The target is an LTXXQ motif family protein from the Bacteroidota/Chlorobiota group.

Target sequence: MTTTIAIRTLVLAGIIAFGAAEMSAQQPVESRVRRVPVSQQHLQPTSVAPIAASAKSELKLTAQQSTKIAAMSNQVAALQAERTKLWSEYKAITARPDYSDDIAFAEAAPRMKRIVEINEQLAPIVARHKTEIATVLNPTQLSRVNTLAASAN

Starting minibinder: MTASEYFKEHTKNKADRLKYYKEMKKIYQQPLDNYDEDEDEDDEDAIQARRMLKTVNKYLKEAEAEEDE

In silico complex, binder last:
Amino acid sequence: MTTTIAIRTLVLAGIIAFGAAEMSAQQPVESRVRRVPVSQQHLQPTSVAPIAASAKSELKLTAQQSTKIAAMSNQVAALQAERTKLWSEYKAITARPDYSDDIAFAEAAPRMKRIVEINEQLAPIVARHKTEIATVLNPTQLSRVNTLAASAN
Amino acid sequence: MTASEYFKEHTKNKADRLKYYKEMKKIYQQPLDNYDEDEDEDDEDAIQARRMLKTVNKYLKEAEAEEDE
Repeated sequence: MTTTIAIRTLVLAGIIAFGAAEMSAQQPVESRVRRVPVSQQHLQPTSVAPIAASAKSELKLTAQQSTKIAAMSNQVAALQAERTKLWSEYKAITARPDYSDDIAFAEAAPRMKRIVEINEQLAPIVARHKTEIATVLNPTQLSRVNTLAASAN
Repeated sequence: MTASEYFKEHTKNKADRLKYYKEMKKIYQQPLDNYDEDEDEDDEDAIQARRMLKTVNKYLKEAEAEEDE
């Protein structure tokens, strides 16, 4: 028996009043948000403003839209790029044939620490961007940006 | 250079090493707070985070057992 099954059984038995209410209610569709896998959590939060800025011709942004999107992009682009580079370096380090606990602490961990620091800096900015972008782009433009962002992942 | 050797060269005392190890523990625990054994068991980054936590806890215990230097 895998620990997964045992854990689920214990949780259900231990939280009958609380867990049964959640399970029997079957959460509404909008509250069944897909879980972010551990491998993807390190690149969150992320603003799509830089993608929108780079795709201004495809999106047919007006001059006013372009100016606003560029300003938003400038707020995050350098940090998001640094995080992407750090993540790539982190993955290369952990894939080394000689990867060891010492290499993990000396080389991998400092990069993870900087990624976490970047994520903390990005959080309030990205939260603001999620509402601001919807006021700048029309629904068709916004849908296309989100498609481009999903493809980039 | 070993991680232990690196931190001894870059920290003066036990308290600084403990602070660093506690910080690393927090950093690698955070992505595992929502760990799902069915979905994350084979996720390479979850495996590495759990490995890091095991090693950090080992070093933390070793540092806590040290006399001040």

None of these binders has been made or tested; all structures and binding effects are predictions.

## Variant 1

Problem: Binder D45 touches target S39 and W87 and forms a salt bridge with K91. Binder Q48 grazes target Y90 and Y99, while binder Y59 rests on target F105. What does D45Y+Q48W+Y59Q do?

Solution: It is predicted to bind far worse, so the starting design remains the parent sequence. No reliable placement emerges, and the edits' effects cannot be separated.

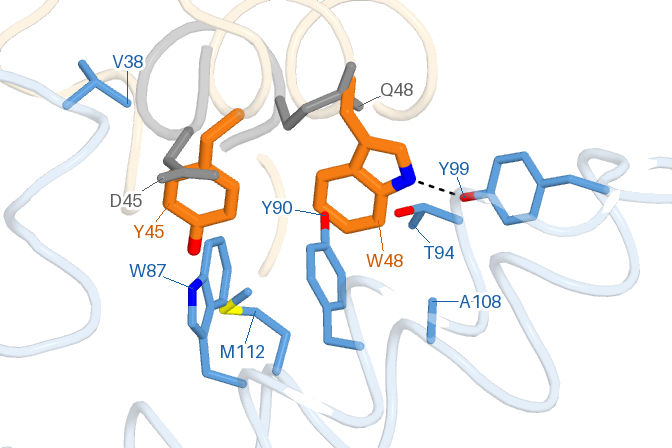
D45Y and Q48W with target W87, Y90 and Y99, showing old side chains in gray, new ones in orange and target residues in blue. Only one of the repeated predictions is pictured each time, with dashes for its possible hydrogen bonds; the text goes by what most predictions agree on, which may be fewer bonds.

## Variant 2

Problem: How does Q48F fare alone, replacing the glutamine that skims target Y90 and Y99?

Solution: The calculation strongly disfavors it. Without a dependable pose, there are no contacts to explain why.

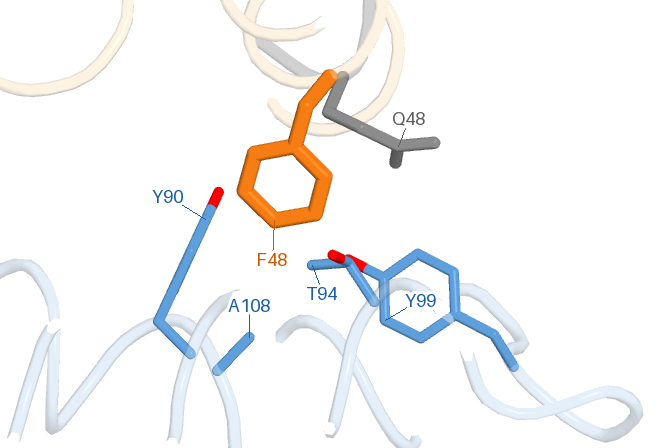
Q48F laid onto the parent's pose, with target Y90, T94, Y99 and A108.

## Variant 3

Problem: Binder R51 lies against target Y99. What follows from R51Y?

Solution: Predicted binding is about the same, and the edit is not kept. The tyrosine touches and hydrogen-bonds to target D101, while binder Y21 leaves target F105. Gains and losses may cancel.

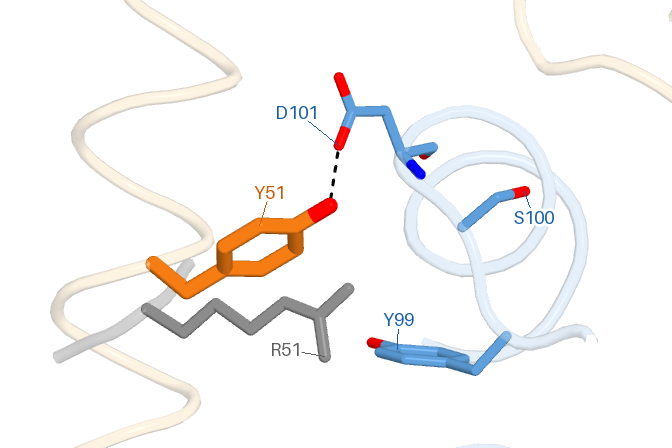
R51Y with target Y99, S100 and D101.

## Variant 4

Problem: Binder Y59, in helix 3, contacts target F105. What happens with Y59L?

Solution: This variant is predicted to bind far better and becomes the parent sequence. Leucine still meets target F105, and binder Y20, I27 and Y28 gain target A109, M112 and Y90, respectively. A smaller nonpolar side chain may fit the ring better, letting helix 2 settle against the target.

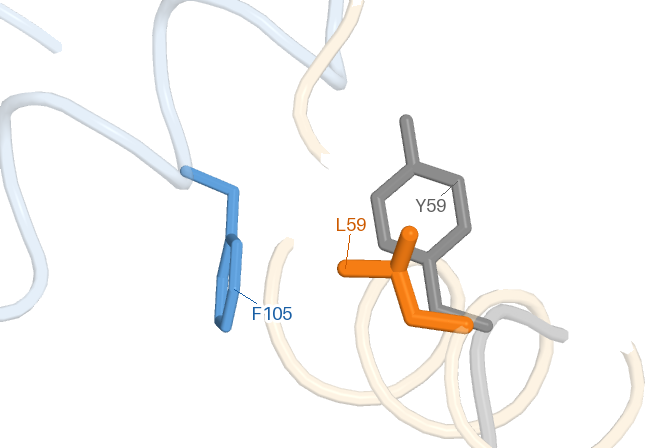
Y59L with target F105, the old binder laid onto the new pose.

## Variant 5

Problem: Binder R51 now forms a salt bridge with target D101 and a hydrogen bond to the backbone of target T94. How does R51Y fare here?

Solution: A weaker binder is expected. Tyrosine offers only a hydrogen bond to target D101, and the pose shifts. The same edit probably costs more now because there is a charge pair to lose.

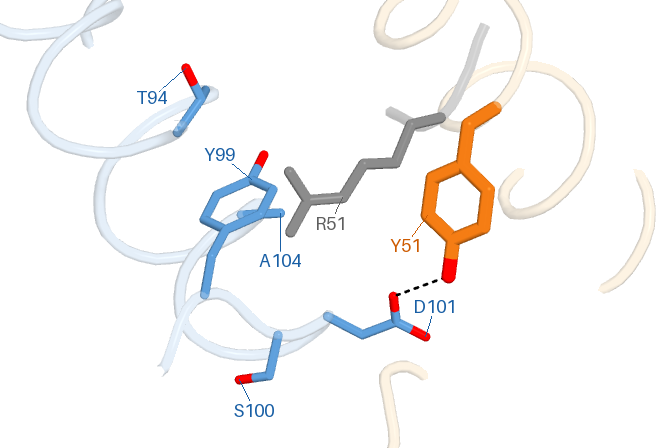
R51Y with target T94, Y99 and D101.

## Variant 6

Problem: Binder T55 sits against target F105. What does T55Y bring?

Solution: It is heavily disfavored by the calculation. Tyrosine touches target D101 and F105 and hydrogen-bonds to D102, but the binder moves, its F7 leaving target A106 and its Y20 leaving target A109. The added bulk may disturb the wider fit.

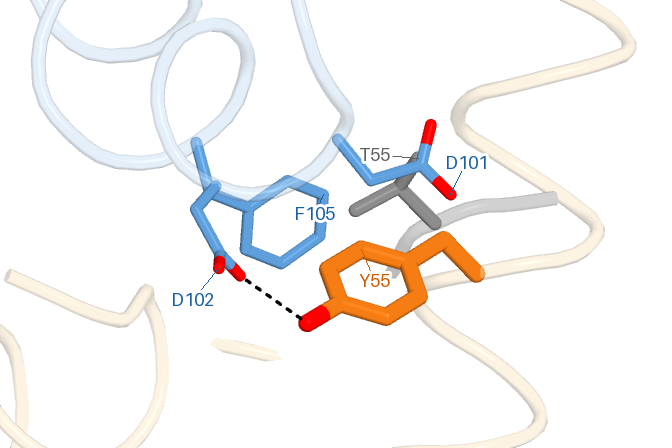
T55Y with target D101, D102 and F105.

## Variant 7

Problem: What if R51L replaces the arginine that engages target D101 and T94?

Solution: Binding is predicted to be far worse. Leucine finds no lasting partner, and the binder repositions. As with tyrosine on this parent, losing the salt bridge is a likely cause, and a leucine side chain cannot even hydrogen-bond.

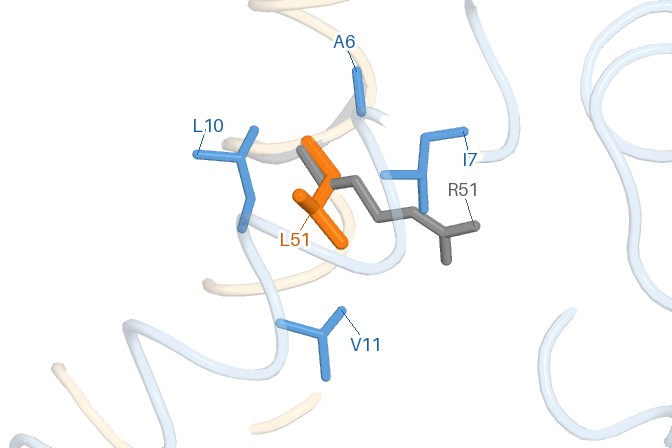
R51L with target A6, I7, L10 and V11, the old binder laid onto the new pose.

## Variant 8

Problem: Binder Y20, in helix 2, leans on target A109. What is the effect of Y20H?

Solution: The variant is expected to be a much weaker binder. Histidine holds no steady contact, the pose changes, and binder Y28 loses target F105. The smaller, more polar ring may cover this nonpolar spot poorly.

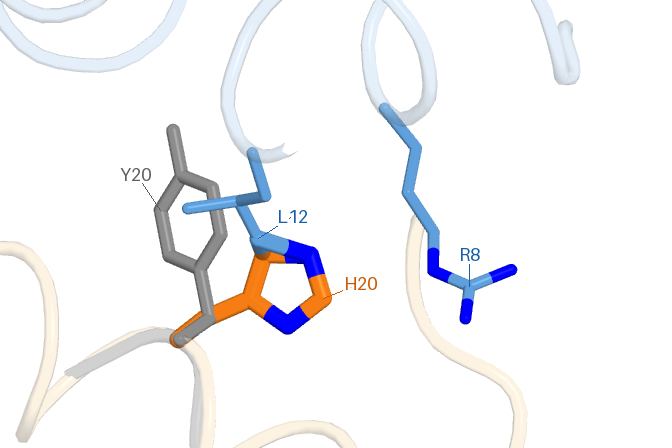
Y20H with target R8 and L12, the old binder laid onto the new pose.

## Variant 9

Problem: Binder D40 pairs with target R35, binder A46 touches target V38, and binder Q48 now meets target T94. How does D40M+A46V+Q48F fare?

Solution: The calculation strongly disfavors it and finds no convincing arrangement. Losing the salt bridge or crowding target V38 could contribute, but neither is tested alone.

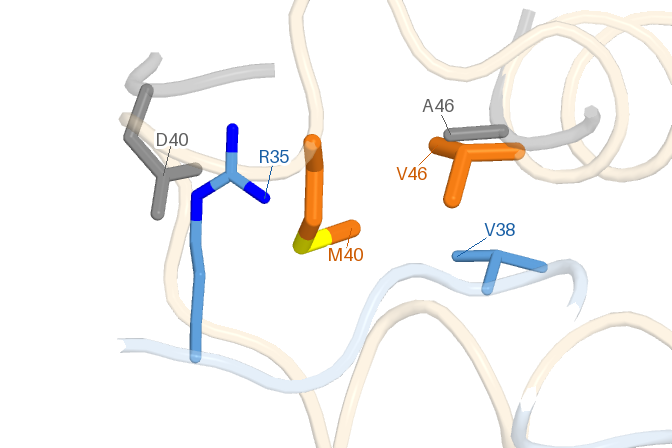
D40M and A46V laid onto the parent's pose, with target R35 and V38.

## Variant 10

Problem: Binder F7, in helix 1, spans target F105 and A106. What does F7I do?

Solution: It is predicted to bind much worse. Isoleucine keeps target F105 but misses A106, and binder M24 slips off target F105. The branched side chain probably lacks the ring's reach.

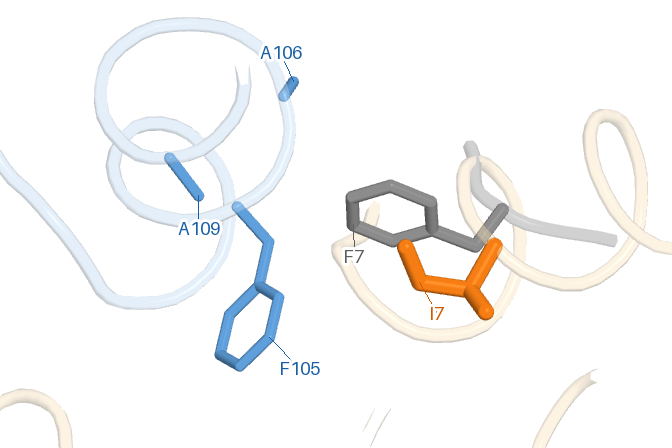
F7I with target F105, A106 and A109.

## Variant 11

Problem: Binder Q30 has no regular partner, binder P31 rests on target Q41 and H42, and binder Q48 touches target T94. What comes of Q30N+P31R+Q48H?

Solution: The combination is disfavored by the calculation. Asparagine hardly reaches the target. Arginine hydrogen-bonds to the backbone of target V38 and touches M112, while histidine hydrogen-bonds to target Y90 and Y99. These bonds may not repay the packing lost by binder F7, Y20 and I27.

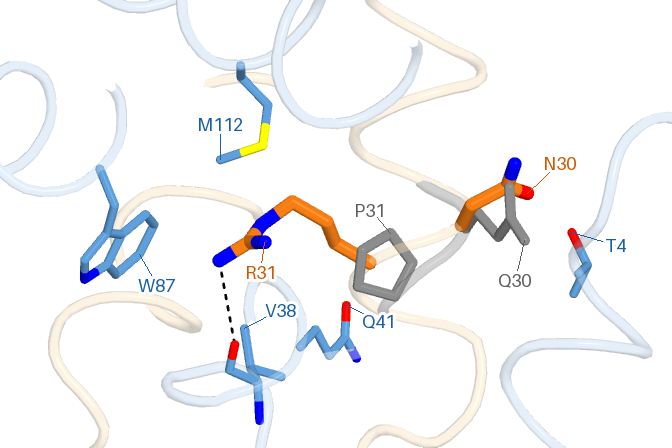
P31R and Q30N with target V38, Q41 and M112, the old binder laid onto the new pose.

## Variant 12

Problem: Binder P31 meets target Q41 and H42, binder D45 meets target S39, W87 and K91, and binder T55 meets target F105. What about P31T+D45W+T55R?

Solution: A far weaker binder is expected. Tryptophan spreads across target V38, S39, W87, Y90 and K91, and arginine pairs with target D101, but threonine makes only glancing contact and the pose shifts. Losing proline's fit and the salt bridge to target K91 may outweigh the gains.

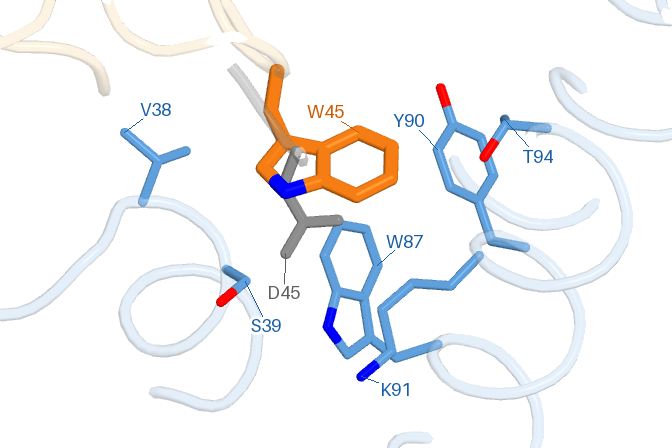
D45W with target V38, W87, Y90 and K91.

## Variant 13

Problem: Binder F7 covers target F105 and A106, binder E41 has no stable contact, and binder M52 covers target A104 and F105. How does F7I+E41D+M52L compare?

Solution: Predicted binding is far worse. The binder shifts, isoleucine and leucine each keep only target F105, and aspartate brushes target R35. F7I was costly alone and may suffice to explain this.

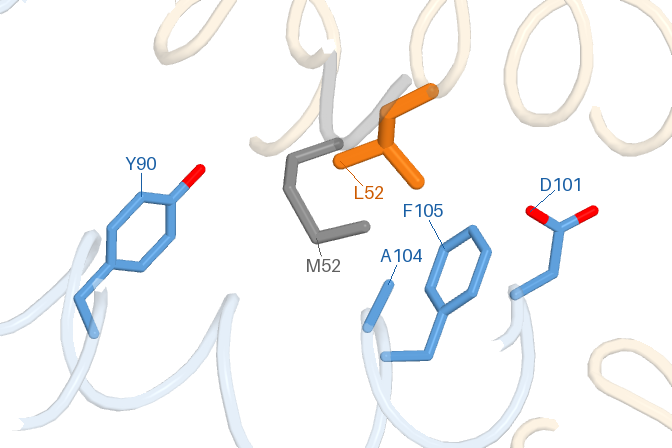
M52L with target Y90, D101, A104 and F105.

## Variant 14

Problem: Binder A3 touches target D102, binder D43 skims target V38 and S39, and binder T55 touches target F105. What does A3K+D43F+T55N do?

Solution: It is strongly disfavored by the calculation. Lysine near an aspartate might seem attractive, but no trustworthy complex emerges, leaving the cause open.

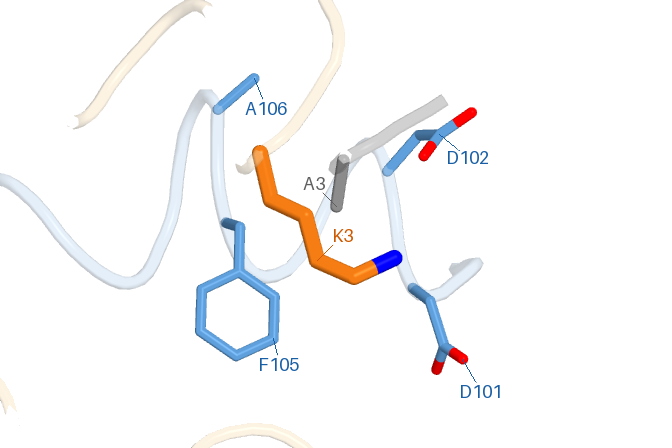
A3K with target D101, D102, F105 and A106.

## Variant 15

Problem: In the binder's loop, Y35 has no steady partner and D40 pairs with target R35. Binder Q48 touches target T94. What follows from Y35F+D40F+Q48F?

Solution: The variant is predicted to bind better and becomes the parent sequence. Binder F35 covers target P37 and V38, binder F40 joins it on P37, and binder F48 nestles among target Y90, T94, A104 and A108.

Burying these largely nonpolar surfaces plausibly repays the lost salt bridge. No single edit earns the credit. Q48F was also in the disfavored variants 2 and 9, so its value seems to depend on the surrounding sequence.

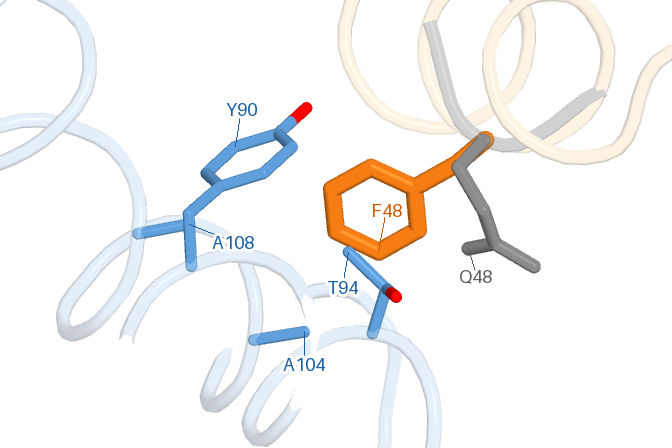
Q48F with target Y90, T94, A104 and A108, the old binder laid onto the new pose.

## Variant 16

Problem: Binder F35 lies over target P37 and V38. What happens with F35L?

Solution: Much weaker binding is expected, and the binder cannot be placed with confidence. Aromatic rings stack well on proline, so leucine may lack a flat face that both phenylalanine and tyrosine can offer.

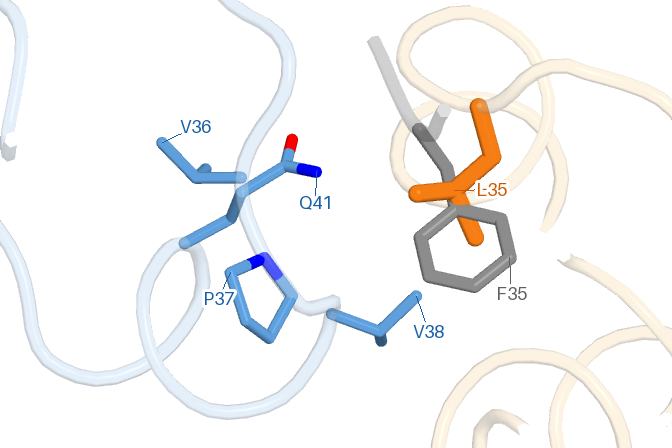
F35L laid onto the parent's pose, with target P37 and V38.

## Variant 17

Problem: Binder D45 touches target V38, S39 and W87 and forms a salt bridge with K91. What does D45M do?

Solution: It is predicted to bind far worse and is dropped. Methionine meets target M112 in a shifted pose, and the binder's loop loses contacts with target R35 and P37. The charge pair probably helps position the binder, consistent with variants 1 and 12.

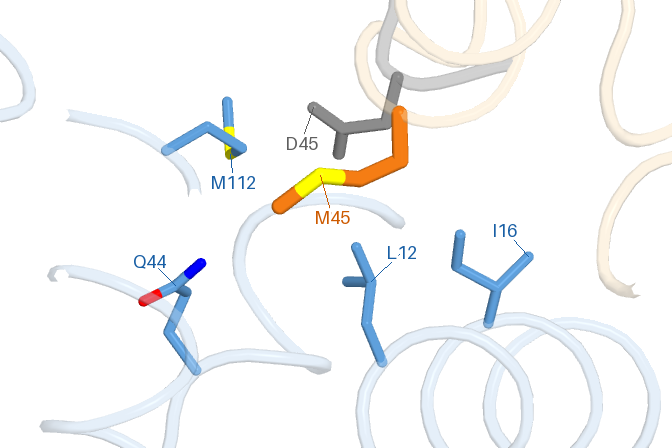
D45M with target L12, I16, Q44 and M112, the old binder laid onto the new pose.

## What the predictions favor

The best design is variant 15, carrying Y35F+D40F+Q48F+Y59L. It is predicted to bind far better than the start, with a confidently modelled interface.

Final sequence: MTASEYFKEHTKNKADRLKYYKEMKKIYQQPLDNFDEDEFEDDEDAIFARRMLKTVNKLLKEAEAEEDE

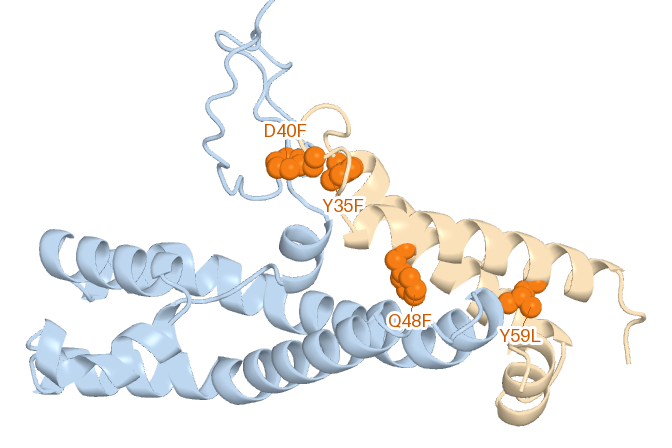
The final complex, with the target pale blue, the binder pale orange and the changed side chains as orange spheres.

The predictions favor nonpolar cover for the target helix running through F105, A109 and M112. Binder F7, M24, Y28, M52, V56 and L59 surround target F105. Among the binder residues tried, phenylalanine is preferred at 7, tyrosine at 20, compact threonine at 55 and leucine at 59. Phenylalanines at binder 35, 40 and 48 are favored as a set, covering target P37 and the patch around Y90 and A108.

The calculation also favors keeping the charge pairs of binder D45 with target K91 and binder R51 with target D101. It disfavors making those binder positions hydrophobic, removing the rings at 7 or 35, or adding bulk at 55, even when the new side chain gains contacts of its own.